The target is a response regulator from Alphaproteobacteria.

Target sequence: MRTNGLCFRVLVVEDEPMIAMIVEDTIEMMGFQIVGPVAKLDDALDLAISGEFDCAVLDINIRGGNSYAVADLLLERGCPFLFTTGYSDWSMPKHLVGETRLTKPYSSSQLESELRRLCLSLRVNGKEAGRSQS

Starting minibinder sequence: MSKKLERIFKRLIRELKRELKKLGKHEAVYTFLNYIRGYRNIRKFIERFVRNVKRNIKKFSKKESKAYKRIYKLLKKMAKVSKKSKRRRR

All structures and outcomes here are computed predictions, with no measured affinities behind them.

## Variant 1

Q: What happens when the starting binder takes Phe49 to Ile and Asn56 to Tyr, both in helix 3?

A: The modelled interaction gets stronger, making this the current lead. Ile49 gives up most of the phenylalanine's contact with target Pro17, Met18 and Met21. But where Asn56 only grazed the target, Tyr56 lies against Ala20, Met21, Glu24 and Pro37, hydrogen bonding to Glu24 and the Ala20 backbone. That reach plausibly explains the gain, though neither swap is tested alone.

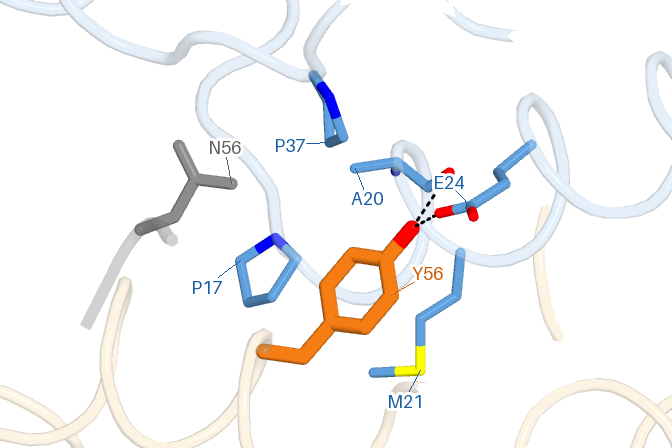
Asn56 to Tyr near target Ala20, Met21 and Glu24, with the old binder overlaid on the new pose, the old side chain gray, the new one orange and target residues blue. Here and below, any dashes link polar atoms that lie close in one sampled model; some don't hold up in repeat predictions, and the text doesn't count them.

## Variant 2

Q: What about loop residue Lys25 to Phe, with Ala28 to Gly and Tyr30 to Glu in helix 2?

A: Predicted binding weakens, so the current lead stays. Phe25 gains contact with target Glu16 and Pro17, while Gly28 nearly loses Glu16 and Ile19. Glu30 still meets target Pro105, but losing an aromatic ring against that proline may be costly.

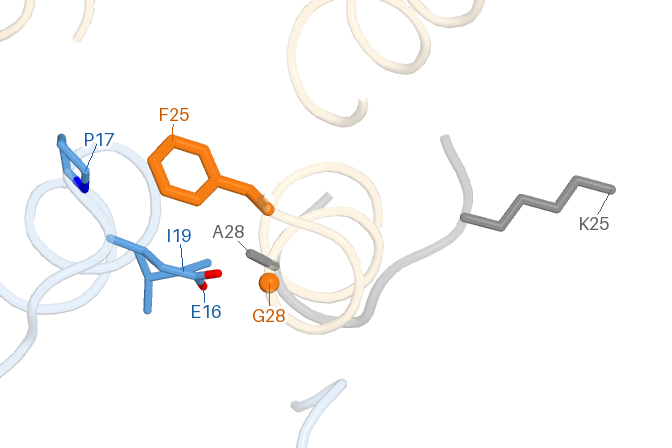
Ala28 to Gly and Lys25 to Phe near target Glu16, Pro17 and Ile19.

## Variant 3

Q: How does the current lead respond to Thr31 to Val in helix 2 and Tyr56 to Arg?

A: The modelled interaction gets much weaker, with no reliable pose, and the swaps are dropped. Thr31 had touched target Ile19, Pro105 and Tyr106. Valine is similar in size, so suspicion falls on flexible, charged arginine replacing the ring against target Met21.

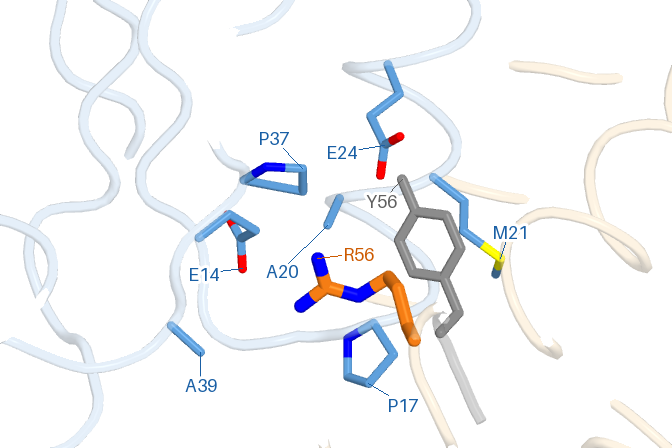
Tyr56 to Arg near target Ala20, Met21, Glu24 and Pro37.

## Variant 4

Q: Suppose Ala28 goes to Leu, Thr31 to Lys and, in helix 3, Phe45 to Tyr?

A: Predicted binding falls sharply and no trustworthy pose emerges. Leucine may crowd target Glu16 and Ile19, where alanine fitted, and lysine brings charge to the largely nonpolar patch by target Ile19 and Pro105. Phe45 had touched target Asp25; its share is unknown. Nothing is kept.

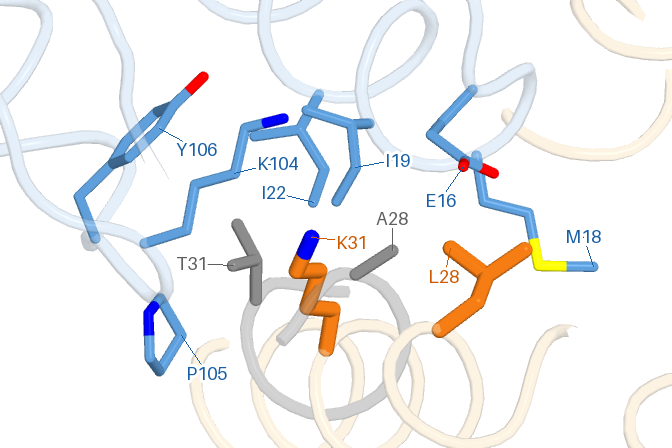
Thr31 to Lys and Ala28 to Leu near target Glu16, Ile19 and Pro105.

## Variant 5

Q: What follows from Phe32 to Lys in helix 2, Tyr56 to Phe and Tyr72 to Asn in helix 4?

A: A much weaker modelled interaction, with an uncertain pose, rules this variant out. Phe32 had covered target Met18 and Ile22, a greasy surface ill suited to lysine. Phe56 lacks the hydroxyl that can bond to target Glu24. Tyr72 had no lasting target contact.

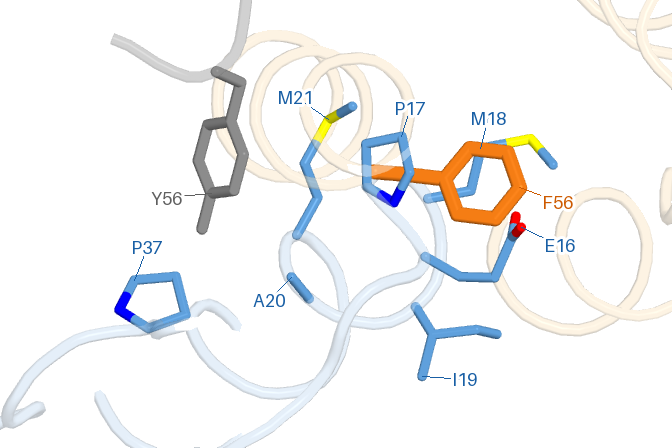
Tyr56 to Phe near target Pro17, Ala20 and Met21, with the variant overlaid on the earlier pose.

## Variant 6

Q: What do Glu27 to Asp in helix 2 and Asn52 to Lys in helix 3 do?

A: They strengthen the modelled interaction, and both enter the current lead. The shorter Asp27 keeps target Lys104 but leaves Gly86 and Tyr87. Where Asn52 hardly reached the target, Lys52 lies along Met21 and Asp25 and forms a salt bridge with Glu28. A positive charge probably suits this acidic stretch.

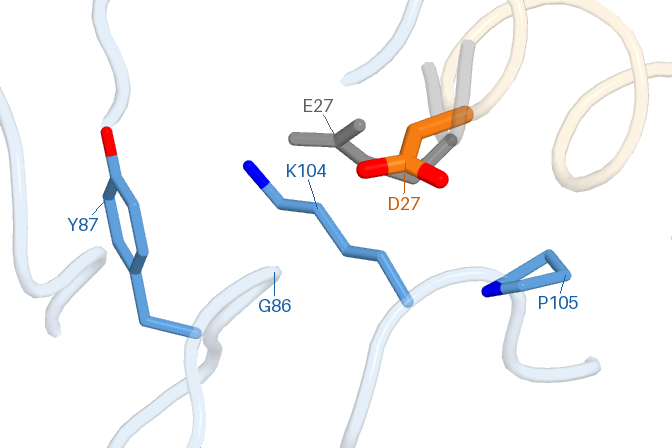
Glu27 to Asp near target Gly86, Tyr87 and Lys104.

## Variant 7

Q: How do Leu20 to Val in helix 1, Phe32 to Glu and Tyr68 to Ala in helix 4 fare?

A: The modelled interaction gets far weaker, leaving no dependable pose, so none is retained. All three original residues touched target Met18. Shrinking two and charging the third probably strips away its hydrophobic cover.

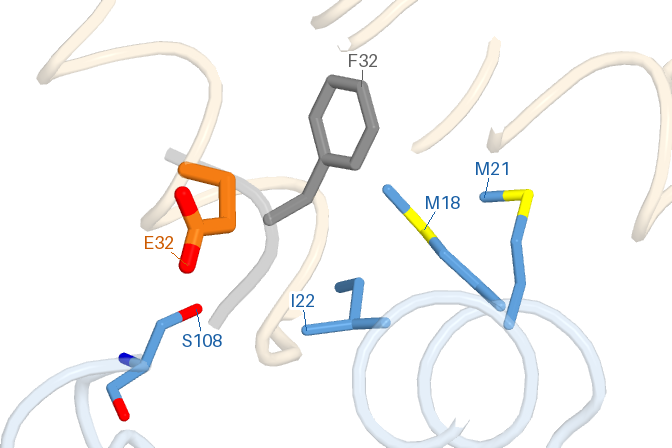
Phe32 to Glu near target Met18 and Ile22, with the variant overlaid on the earlier pose.

## Variant 8

Q: What if Lys25 to Phe and Thr31 to Val are combined with Lys66 to Arg in helix 4?

A: Predicted binding gets stronger, and all three carry forward. Val31 adds target Ile19, Ile22 and Lys104 to the threonine's contacts with Pro105 and Tyr106, as might be expected when a methyl replaces a hydroxyl in a nonpolar spot. Phe25 trades a salt bridge with target Glu16 for packing on Glu16 and Pro17. Position 66 stays clear of the target. Phe25 and Val31 each appeared in a weaker variant, so accompanying swaps evidently matter.

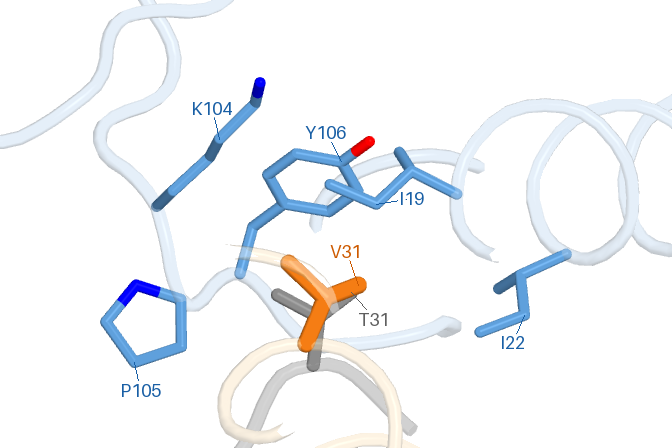
Thr31 to Val among target Ile19, Ile22, Lys104, Pro105 and Tyr106.

## Variant 9

Q: What comes of Val31 to Ala together with loop residue Phe60 to Val?

A: The modelled interaction weakens, and the current lead stands. Ala31 only brushes target Ile19 and Ile22, and Val60 loses target Pro17. Both smaller side chains seem to leave nonpolar surface uncovered.

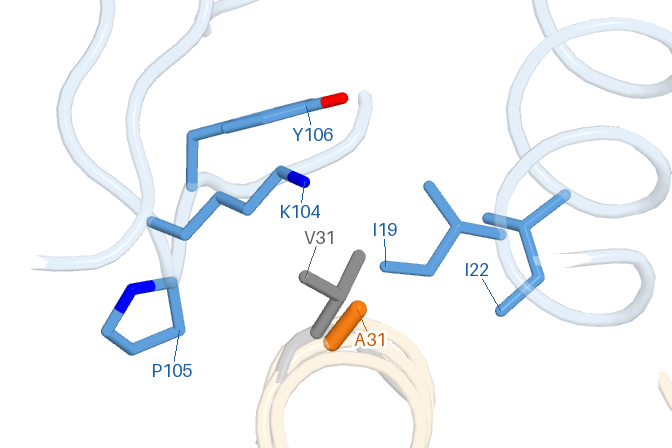
Val31 to Ala near target Ile19, Ile22 and Pro105.

## Variant 10

Q: And Asn34 to Lys with Tyr35 to Val, both in helix 2?

A: A stronger modelled interaction makes this the current lead. Lys34 keeps the hydrogen bond to the target's Pro105 backbone and extends along Tyr106 and Ser107. Val35 retains target Ser107 and Ser108 but gives up Ile22, Tyr106 and a hydrogen bond to Thr26. Binder Leu16 and Leu20 now reach target Met18, suggesting that the binder settles differently.

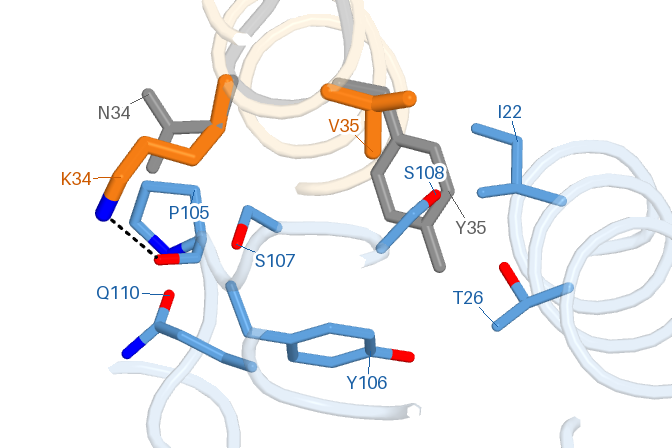
Tyr35 to Val and Asn34 to Lys near target Pro105, Tyr106, Ser107 and Ser108.

## Variant 11

Q: Where do Lys34 to Asp and, in helix 3, Arg55 to Leu take the design?

A: To a far weaker modelled interaction, so both are discarded. Asp34 touches only target Ser107, losing the hydrogen bond to the Pro105 backbone, which a carboxylate cannot donate. Arg55 only skimmed target Glu24, and leucine makes no steady contact. Both swaps also reduce positive charge, which may hurt against an acidic target.

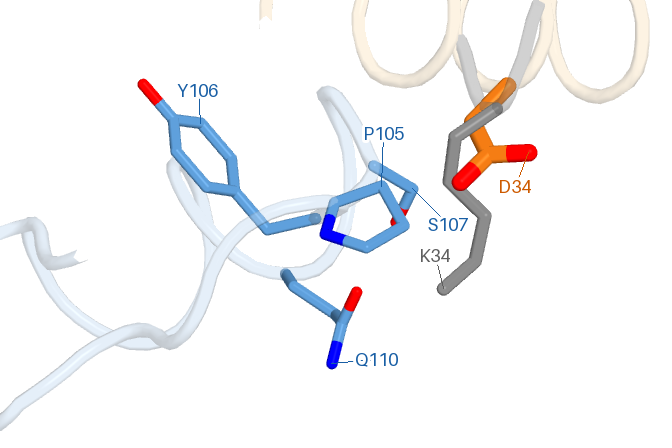
Lys34 to Asp near target Pro105, Tyr106 and Ser107.

## Variant 12

Q: What is the effect of Phe25 to Tyr and Val31 to Ile?

A: Predicted binding is about unchanged, and the current lead remains. Tyr25 adds a hydrogen bond to target Arg63, and Ile31 adds contact with target Tyr106. Both preserve the existing packing, and the additions bring no evident benefit.

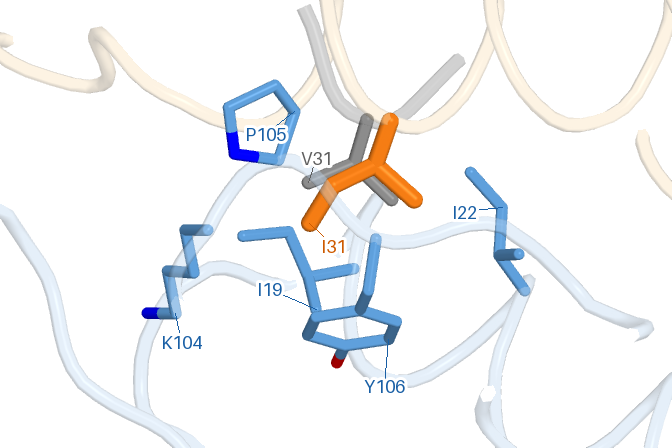
Val31 to Ile near target Ile19, Ile22 and Tyr106.

## Variant 13

Q: How does Asp27 to Glu play out alongside Arg48 to Asn in helix 3?

A: The modelled interaction gets weaker, and neither is adopted. Glu27 makes a salt bridge with target Lys104, but now approaches acidic Asp59 as well as Glu16. Asn48 replaces a salt bridge to target Asp25 with a hydrogen bond and loses Met29. Either charge effect could contribute.

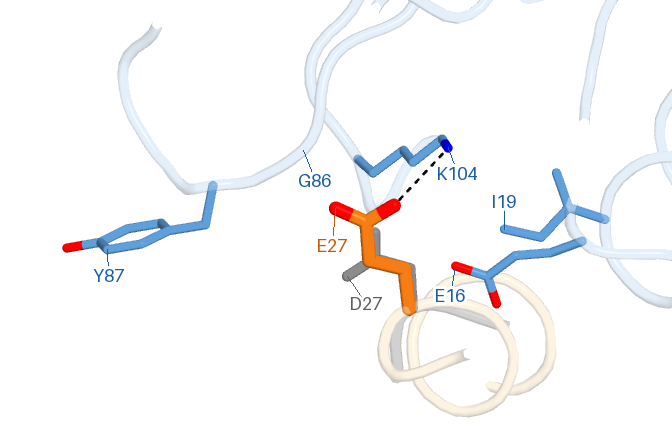
Asp27 to Glu near target Glu16 and Lys104.

## Variant 14

Q: What results from Val35 to Leu and Tyr56 to Ala?

A: Predicted binding weakens greatly, and the variant is set aside. Leu35 gains target Ile22, but Ala56 loses target Pro17 and the Glu24 hydrogen bond, and scarcely reaches Met21. The missing tyrosine is the likelier cause.

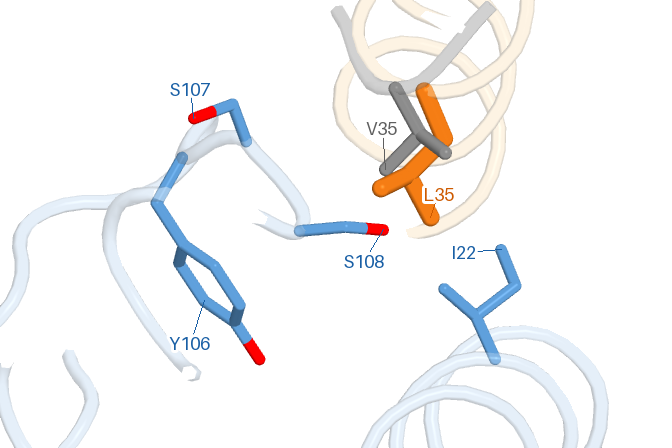
Val35 to Leu near target Ile22, Ser107 and Ser108.

## Variant 15

Q: What about Val31 to Tyr with Tyr56 to Glu?

A: The result is a much weaker modelled interaction, so the current lead holds. Tyr31 gains target Tyr106 but loses Ile22, and may be too bulky for the site. Glu56 keeps only target Met21 and puts a negative charge where tyrosine bonded to target Glu24.

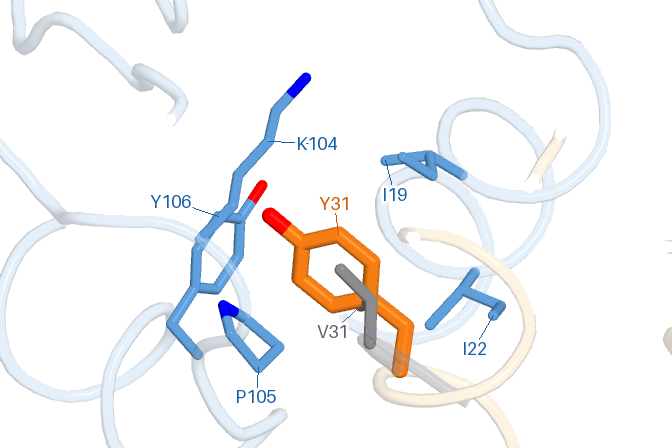
Val31 to Tyr near target Ile19, Ile22 and Tyr106.

## Variant 16

Q: What happens with Asp27 to Asn, Ala28 to Tyr and Val35 to Thr?

A: The modelled interaction gets far weaker, and none carries forward. Asn27 hydrogen bonds to target Glu16, Thr35 bonds to the target's Ser108 backbone, and Tyr28 reaches target Ile22. However, the backbone bonds from positions 27 and 28 to Glu16 disappear, and binder Phe32 loses target Met18. The large ring at 28 may displace the helix.

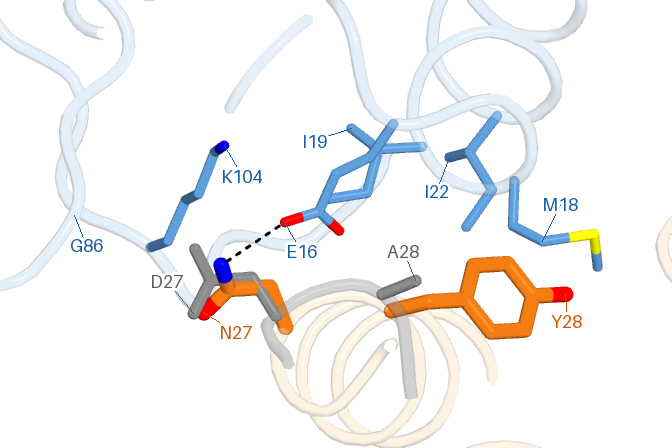
Ala28 to Tyr and Asp27 to Asn near target Glu16, Met18, Ile19 and Lys104.

## Variant 17

Q: How does the binder take Ala28 to Gly with Val31 to Ile?

A: The modelled interaction holds about level, so the current lead is kept. Gly28 loses target Met18 and Ile19 but retains the backbone bond to Glu16, while Ile31 adds target Tyr106. This tolerance suggests that glycine alone does not explain variant 2.

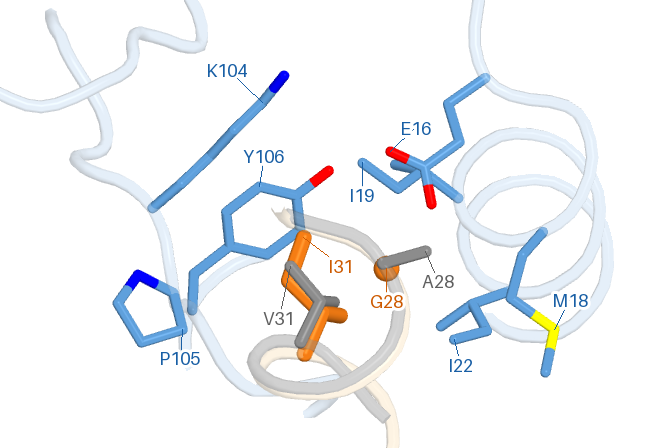
Val31 to Ile and Ala28 to Gly near target Glu16, Met18, Ile19 and Tyr106.

## Variant 18

Q: What do Asp27 to Tyr and Phe32 to Ile bring?

A: Much weaker predicted binding, and both are dropped. Tyr27 touches target Gly86 and Lys104 but loses the backbone bond to Glu16. Ile32 still meets target Met18 and Ile22, yet binder Leu16 and Leu20 lose Met18. The packing around that methionine may be disturbed.

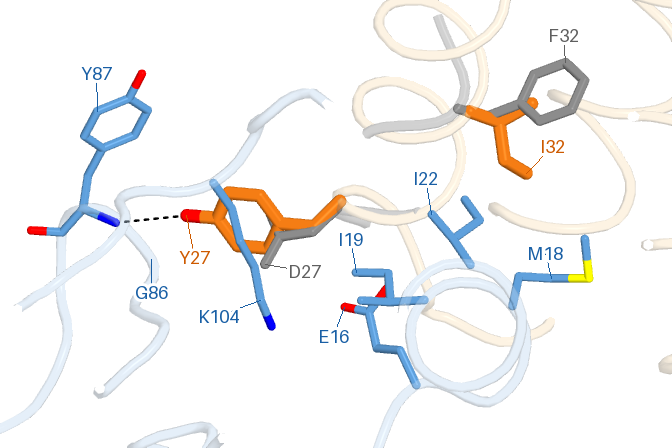
Asp27 to Tyr and Phe32 to Ile near target Glu16, Met18, Ile22 and Lys104.

## The overall best design

Variant 10 is the best, with a confidently modelled interface and far stronger predicted binding than the start. It carries Phe25, Asp27, Val31, Lys34, Val35, Ile49, Lys52, Tyr56 and Arg66.

Final sequence: MSKKLERIFKRLIRELKRELKKLGFHDAVYVFLKVIRGYRNIRKFIERIVRKVKRYIKKFSKKESRAYKRIYKLLKKMAKVSKKSKRRRR

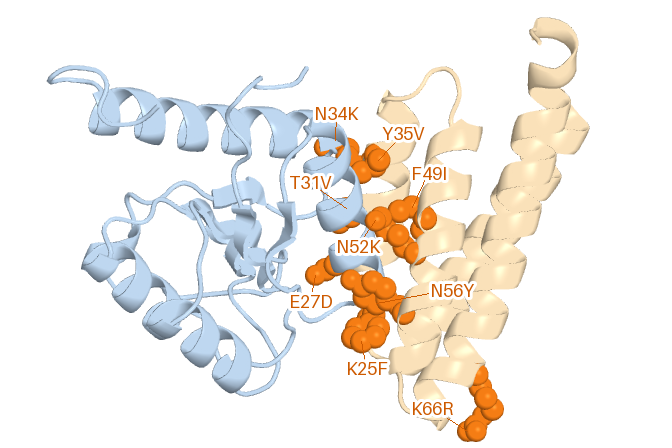
The final complex, with the target pale blue, the binder pale orange and side chains that differ from the start as orange spheres.

## What this target wants

Every variant combines swaps, so individual preferences are inferred. The predictions favor hydrophobic cover for the target's Pro17, Met18, Ile19, Met21 and Ile22. On the binder, that means phenylalanine at 32, valine or isoleucine at 31 and alanine or glycine at 28, supported by Leu20, Ile49, Phe60, Tyr68 and an aromatic ring at 25. Binder Tyr56 combines packing with a hydrogen bond to target Glu24, and every variant replacing it is predicted to be far weaker.

Around this core, the predictions favor binder Arg48 and Lys52 facing the target's acidic Glu24, Asp25 and Glu28. They also favor binder Lys34 and Val35 along target Pro105 to Ser108, and a short Asp27 near target Lys104, with its backbone bonded to Glu16.

The swaps to avoid, by these predictions, are charges at binder positions 31, 32 or 56, bulky residues at 27 or 28, alanine or tyrosine at 31, and aspartate at 34.